Reading an antibody interface with BOLA2, one design at a time

The starting design is an antibody Fv set against the flowering-plant protein BOLA2. All structures and binding outcomes here are computed predictions, not measurements.

Target: MGVTKEQVESSLTSKLKPSHLEVTDTSGGCGASFVVEIVSEQFEGKRLLERHRLVNAALEEEMKEIHALSIKKAITPEQWKQQQESVEPKSEA

Starting design: VH: QVQLVQSGGGVVQPGRSLKLSCLASGYDIEFHFYNWVKQRPGRGLEWIGRINMGLDILHYNQDFKDRFTISRDKSKNTLYLQMNSLRPEDTAVYYCARQYLLRLDDWGQGTLVTVSS VL: DIQMTQSPSTLSASVGDRVTITCKASENIGNSLSWYQQKPGKAPKLLIYGASKLHTGVPSRFSGSGSGTDFTLTISSLQPDDFATYYCGQALSSPVTFGQGTKVEVK

Here is the predicted structure of the unmutated complex.
Amino acid sequence: MGVTKEQVESSLTSKLKPSHLEVTDTSGGCGASFVVEIVSEQFEGKRLLERHRLVNAALEEEMKEIHALSIKKAITPEQWKQQQESVEPKSEA
Amino acid sequence: QVQLVQSGGGVVQPGRSLKLSCLASGYDIEFHFYNWVKQRPGRGLEWIGRINMGLDILHYNQDFKDRFTISRDKSKNTLYLQMNSLRPEDTAVYYCARQYLLRLDDWGQGTLVTVSS
Amino acid sequence: DIQMTQSPSTLSASVGDRVTITCKASENIGNSLSWYQQKPGKAPKLLIYGASKLHTGVPSRFSGSGSGTDFTLTISSLQPDDFATYYCGQALSSPVTFGQGTKVEVK
């Protein structure tokens, strides 16, 4: 048995306090591989590389069990707001 | 995605040691696991283990962990395979490969190690 | 450990033939199966991941199917560039394991 999606969510939430978080198990529920989208004020003023390092570090314990982590988004709430305003036809905008 | 350039092979006598290198270049190098894979002449692929470049977390095939050590130097974007107490059956091509999700998507060119008297 | 068993070990074929290679996993791996191509003196190359998805740059004559324990790689019309050895592999569970390989050679 691998790491649960809930464990990944819990660690990211406690350490990075995201305003939006999406974690996907890409191993069919086996807990071996995850993709993460995360929005956090803690990314403010940080380059993408440093943001990814923060995410990676937040999951260091889980990484002893998981085989892959891919960070699809690591953005600030301001960047998230800008994306919501410009990207898709908005039925909910 | 990444380019993997290998070095460090050669001909050595049984009982000796050898350290192989795998230099990674590209983007997001430190956020992936990198695998070492052995292929004996005319044989299939055998996994040795892997290391996460950024977190220095290791997973080993039990069959190799007594004599083989995986390490990395993050400042040089380089992975290493230290092979000790070499035997004739360690004669093989050794590959490094990046793991993306559940697949090995980028491979180095391979390094030949020959263990012979 | 998850054992991967390929069939056949060697396959003789001519250009234009439809080629089918099978891979059986000793445990259910869902769709977490990759296929690799290797030519003599060269590193393996990823062809297919997720059982059926083509890696970037792989010709559409390659296809993969299956889930659970039984998987198939198909080359719909063999080309000269396709004479090679093919491996299935899984990285879902540690240790990572590969099939023993299938050599596709000129008839």

Numbering runs sequentially along each chain. Antibody residues are marked VH or VL; unmarked residues belong to the target.

VH lies along a helical face running from L49 to K64, where VH E30 forms a salt bridge with R53. Both chains meet the loop residue H67, which hydrogen-bonds to VH R50 and the VL backbone. CDR-H3 and CDR-L3 also reach the loop around S27. This is the best design so far, and each new design is built on whichever holds that place.

VH F33, in CDR-H1, rests against M63 and H67. What happens to predicted affinity when VH F33W is introduced?

Result: Predicted affinity falls. The model cannot place this design reliably on the target. Tryptophan's larger ring system may not fit the space that phenylalanine occupies.

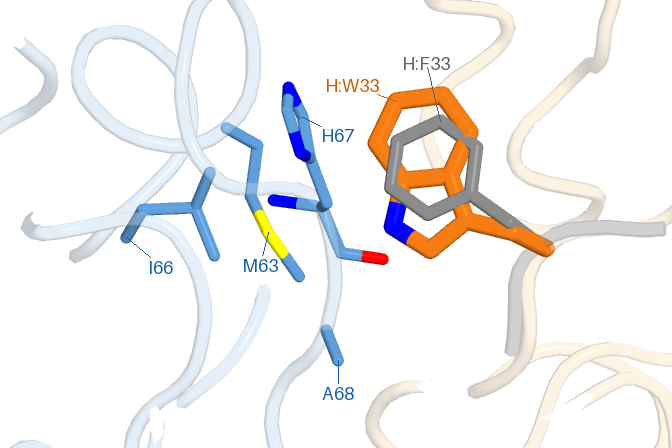
VH F33W near M63, I66, H67 and A68, with the old side chain gray, the new one orange and target residues blue. Dashes in these pictures mark polar contacts in a single prediction; a bond that most other predictions lack is treated as absent in the text.

VL L92, in CDR-L3, contacts S27 and C30, and its backbone hydrogen-bonds to H67. Is VH F33W + VL L92T, which also alters the ring beside M63, predicted to be a stronger binder?

Result: No, it is predicted to be weaker, with no dependable binding arrangement. The tryptophan is unfavorable by itself, so this says little about threonine beyond its failure to compensate.

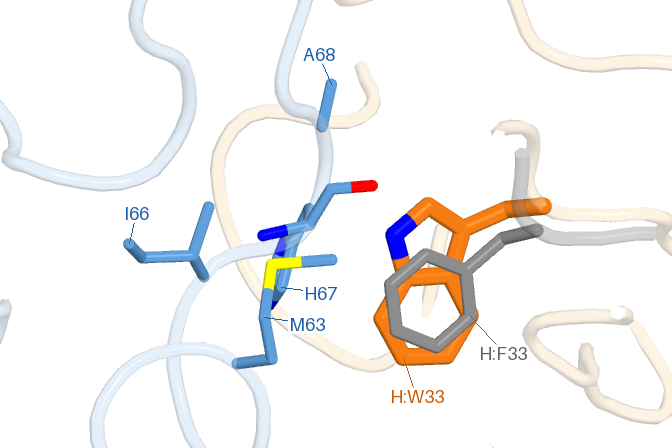
VH F33W with the target's M63, I66, H67 and A68.

VH I29, in CDR-H1, has no consistent contact with the target. Does VH I29V make a better binder in the model?

Result: No, it is predicted to be about the same. Valine also stays clear of the target, and trimming a carbon from this hydrophobic side chain probably changes little. Isoleucine stays.

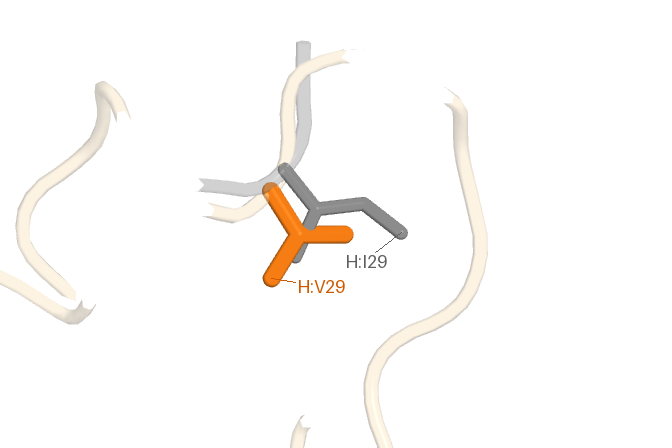
VH I29V, with no target residue near enough to draw.

VH L55, in CDR-H2, lies against N56, E60 and M63. VH L101, in CDR-H3, grazes T26 and the strand surface around S33, V35, A68 and S70. Relative to the best design so far, is VH L55K + VH L101N predicted to bind more tightly or more loosely?

Result: More loosely, and its modelled placement is uncertain. Lysine might seem a natural partner for E60, but both replacements remove nonpolar surface, and either could be responsible.

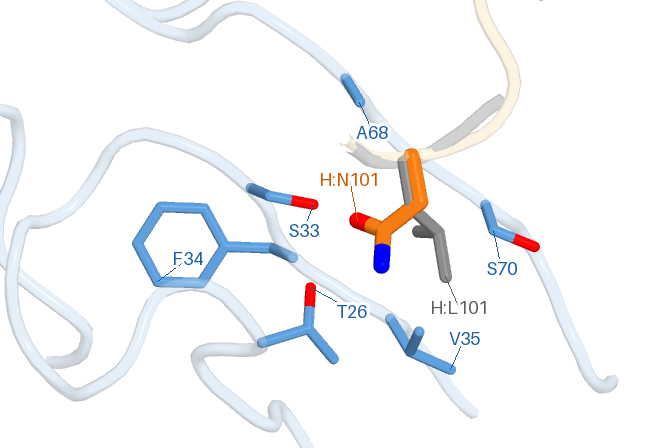
VH L101N near T26, S33, F34, V35, A68 and S70, with the two designs superimposed.

VH Y100, in CDR-H3, only brushes S70, while VH F33 meets M63 and H67. Is predicted binding preserved, improved or reduced following VH F33W + VH Y100L?

Result: Predicted binding is reduced, and no reliable complex emerges. Every design carrying this tryptophan has lost ground, so the leucine need not be at fault.

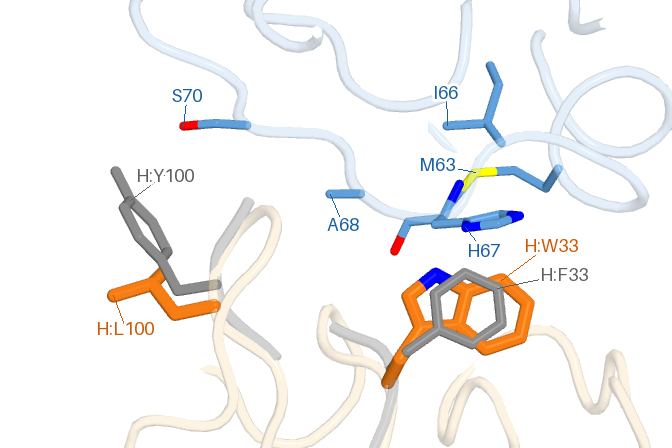
VH F33W + VH Y100L with the target's M63, I66, H67, A68 and S70.

VL S32, in CDR-L1, makes no lasting target contact. Does VL S32L weaken or strengthen the modelled grip?

Result: It strengthens the modelled grip, and this becomes the best design so far. Leucine reaches S27, and elsewhere VH Q99 gains a hydrogen bond to the backbone of H67. The longer side chain probably fills a gap beside the target loop and helps seat the antibody.

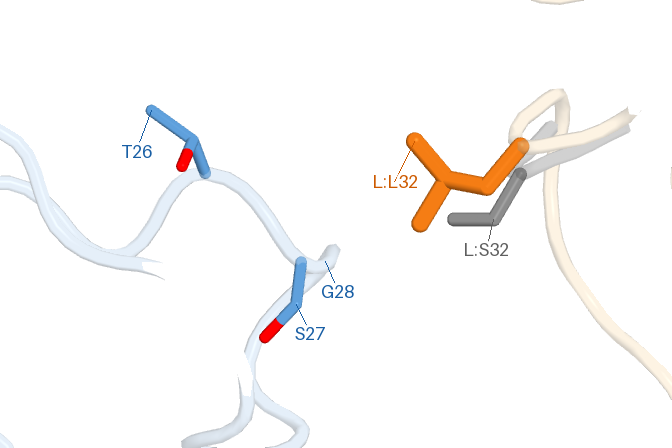
VL S32L beside the target's T26, S27 and G28.

VL S93, in CDR-L3, sits at the fringe of H67. What happens to predicted affinity with VL S93G?

Result: Predicted affinity rises, and the glycine is carried forward. Contact with H67 remains marginal, so the contacts do not explain the gain. Glycine's backbone freedom may help the neighboring residues settle.

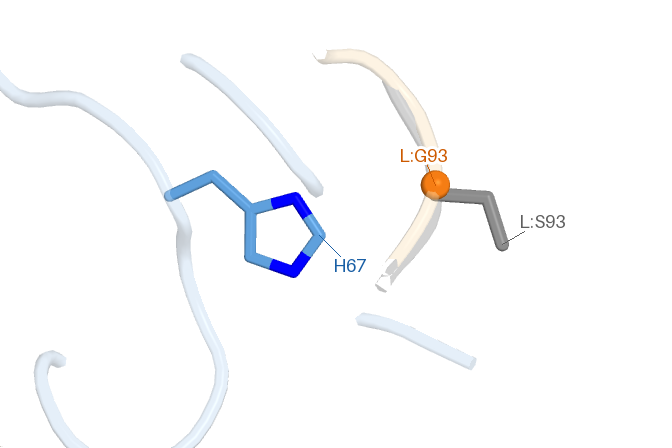
VL S93G next to the target's H67.

VH I57, in CDR-H2, leans on M63 and K64, and VL G93 skims H67. Is VH I57D + VL G93T expected to be a stronger binder?

Result: No, it is predicted to be far weaker, with no trustworthy placement. Aspartate could in principle pair with K64, but it makes a poor neighbor for methionine. Threonine also restricts the backbone more than glycine does. The two effects cannot be separated.

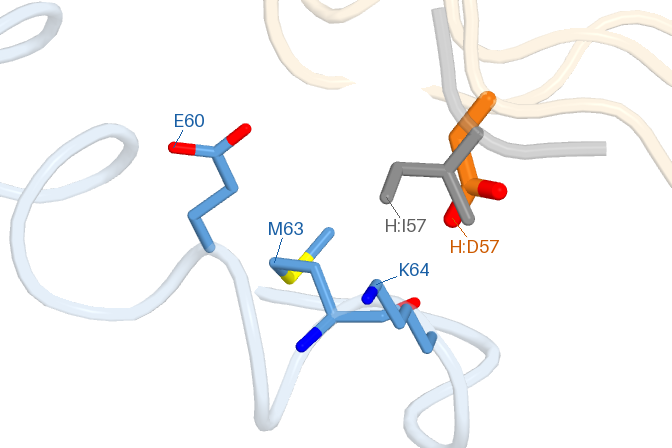
VH I57D with the target's E60, M63 and K64.

VH F31, in CDR-H1, nestles among L49, H52, R53 and N56, while VH L102, in CDR-H3, contacts S27 and S33. Does VH F31H + VH L102S make a better binder in the model?

Result: No, a much worse one by prediction, and the model finds no convincing fit. Both side chains become smaller and more polar, plausibly weakening separate hydrophobic footholds at once. Their individual costs are unknown.

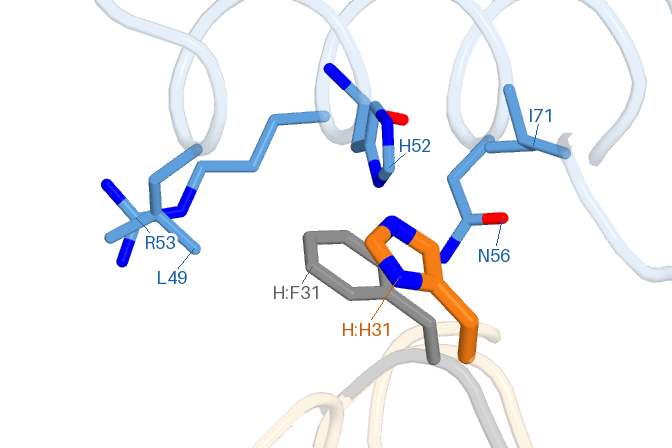
VH F31H near L49, H52, R53, N56 and I71, with the two designs superimposed.

VH N52, in CDR-H2, only just reaches N56 and M63, and VL G30, in CDR-L1, has no regular target contact. Is VH N52Y + VL G30N predicted to bind more tightly or more loosely than the best design so far?

Result: Much more tightly in the model, and both replacements are kept. The tyrosine lies against N56 and M63 and hydrogen-bonds to N56, while the new asparagine hydrogen-bonds to the backbone of S27. VH L102 gains contact with H67, although VH R50 loses its hydrogen bond there. Tyrosine's ring and hydroxyl seem suited to this partly greasy, partly polar patch, but the credit belongs to the pair.

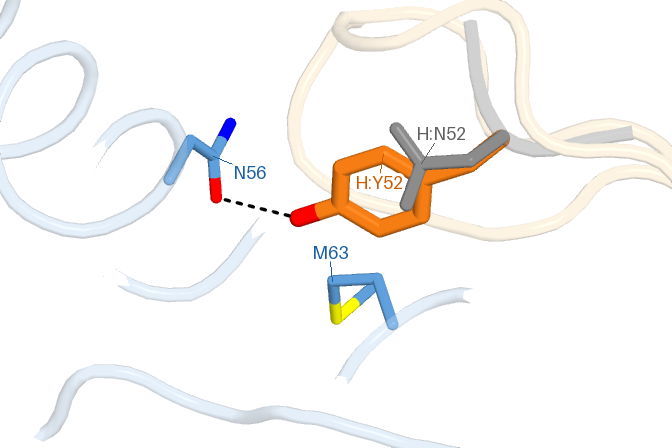
VH N52Y with the target's N56 and M63.

VH Y100 still makes only glancing contact with S70. Is predicted binding preserved, improved or reduced following VH Y100E?

Result: Predicted binding is preserved. Glutamate brushes S70 just as lightly, and VH F33 picks up contact with A68. Swapping a ring for a charge with so little effect suggests a peripheral position. The replacement is not kept.

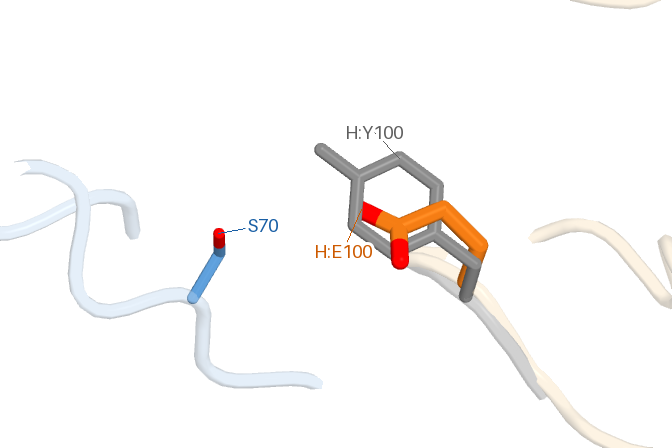
VH Y100E near the target's S70.

Neither VH Y34, in CDR-H1, nor VH M53, in CDR-H2, touches the target consistently. Does VH Y34H + VH M53F weaken or strengthen the modelled grip?

Result: It strengthens the modelled grip, giving a new best design so far. Neither new residue engages the target, and VH E30 loses its close packing with R53, so the contacts leave the gain unexplained. One or both replacements may shape the binding loops from behind.

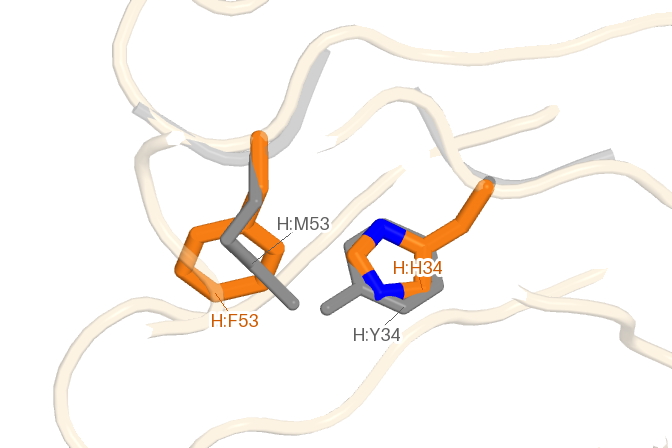
VH Y34H + VH M53F, with no target residue close enough to show.

VH L55 covers N56, E60 and M63, and VH L101 lightly spans T26, S33, V35, H67, A68 and S70. What happens to predicted affinity with VH L55Y + VH L101V?

Result: Predicted affinity falls sharply. Tyrosine hydrogen-bonds to the backbone of N56 and A57 but gives up M63, and valine no longer reaches V35 or S70. VH E30 regains its packing with R53, while VH H59 loses its hydrogen bond to the K64 backbone. The new bonds apparently cannot offset the poorer fit, though either replacement could be the main cause.

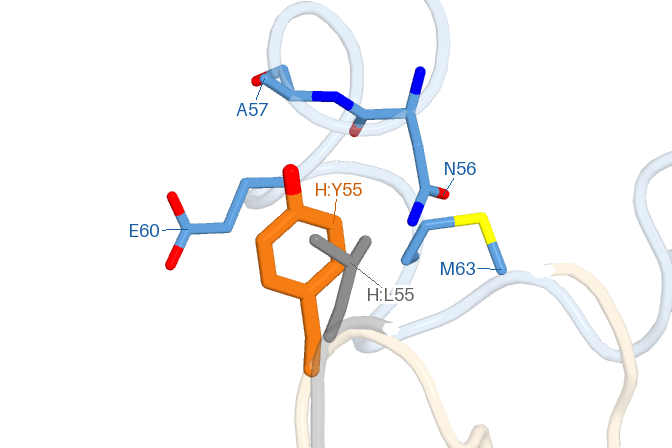
VH L55Y with the target's N56, A57, E60 and M63.

VL L32 sits against S27. Is VL L32A predicted to be a stronger binder?

Result: No, it is predicted to be weaker, so leucine stays. Alanine loses steady contact with the target, although VL L92 now meets S27. Leucine outperforms both serine and alanine here, which suggests that reach matters and that being nonpolar is not enough.

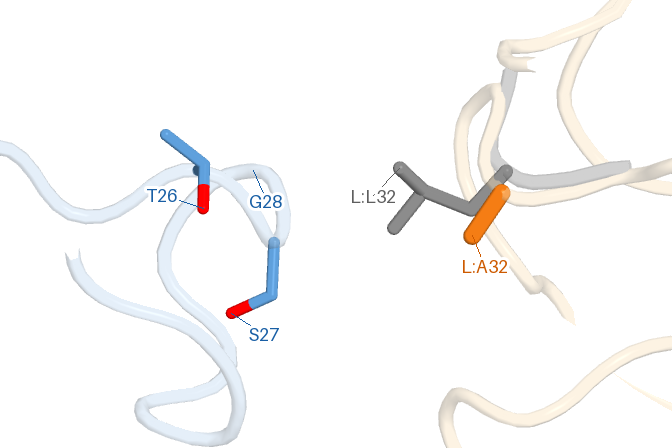
VL L32A beside the target's T26, S27 and G28.

VH Y52 hydrogen-bonds to N56 and covers it along with M63, while VH L102 now contacts S33, H67 and A68. Does VH Y52E + VH L102V make a better binder in the model?

Result: No, a far worse one by prediction, whose position on the target is unresolved. Glutamate trades the ring for a charge beside methionine, and valine shortens a well-placed side chain. Either or both could account for the loss.

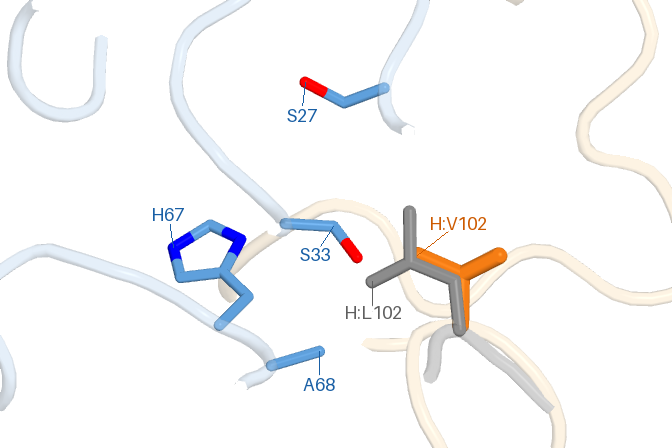
VH L102V near S27, S33, H67 and A68, with the two designs superimposed.

VH L101 keeps its light, broad contact with T26, H67 and the strand surface. Is VH L101R predicted to bind more tightly or more loosely than the best design so far?

Result: Much more loosely in the model. Arginine ends up grazing S14 and K15, a different part of the target, which suggests that the antibody has shifted. A long, charged side chain probably cannot fit the uncharged patch that leucine faces, so even light contacts can mark a demanding position.

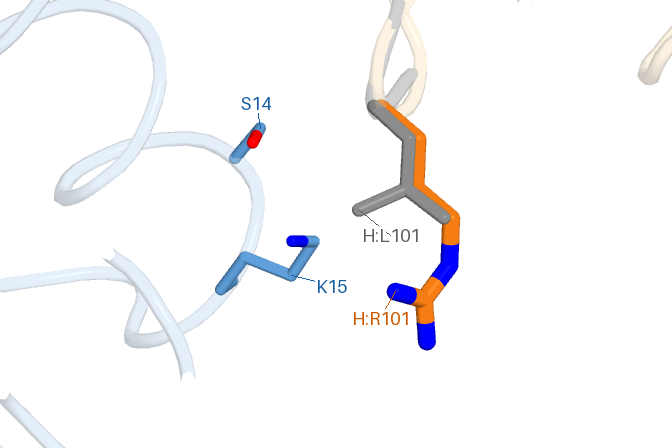
VH L101R with the target's S14 and K15, with the two designs superimposed.

The best design overall carries VH Y34H + VH N52Y + VH M53F + VL G30N + VL S32L + VL S93G. Its interface is modelled with confidence, and it is predicted to bind far better than the starting design.

Final design: VH: QVQLVQSGGGVVQPGRSLKLSCLASGYDIEFHFHNWVKQRPGRGLEWIGRIYFGLDILHYNQDFKDRFTISRDKSKNTLYLQMNSLRPEDTAVYYCARQYLLRLDDWGQGTLVTVSS VL: DIQMTQSPSTLSASVGDRVTITCKASENINNLLSWYQQKPGKAPKLLIYGASKLHTGVPSRFSGSGSGTDFTLTISSLQPDDFATYYCGQALGSPVTFGQGTKVEVK

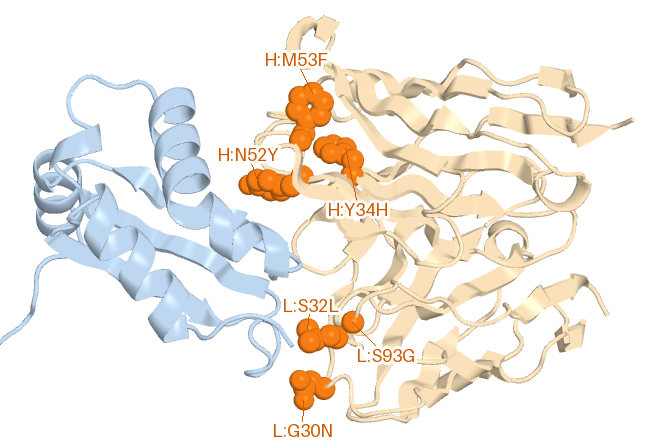
The whole final complex, with the target pale blue, the antibody pale orange and side chains that differ from the start as orange spheres.

On the helical face, the predictions favor close-fitting hydrophobic and aromatic side chains: phenylalanine at VH 31 among L49, H52 and R53, phenylalanine at VH 33 beside M63 and H67, and VH Y52, VH L55 and VH I57 around M63. Polar links border this core, from VH E30 to R53, VH Y52 to N56 and VH H59 to the K64 backbone.

Across the strands and loops, they favor leucine at VH 101 and VH 102, a side chain long enough to reach S27 at VL 32, and glycine at VL 93. VL N30 bonds to the S27 backbone, while VH Q99 and the backbone of VL L92 hold H67.

The clearest things to avoid are tryptophan at VH 33, arginine at VH 101 and small residues at VL 32. Charged or polar substitutes at the other hydrophobic contacts also fare badly in the predictions, even near an opposite charge, though that evidence comes from paired replacements.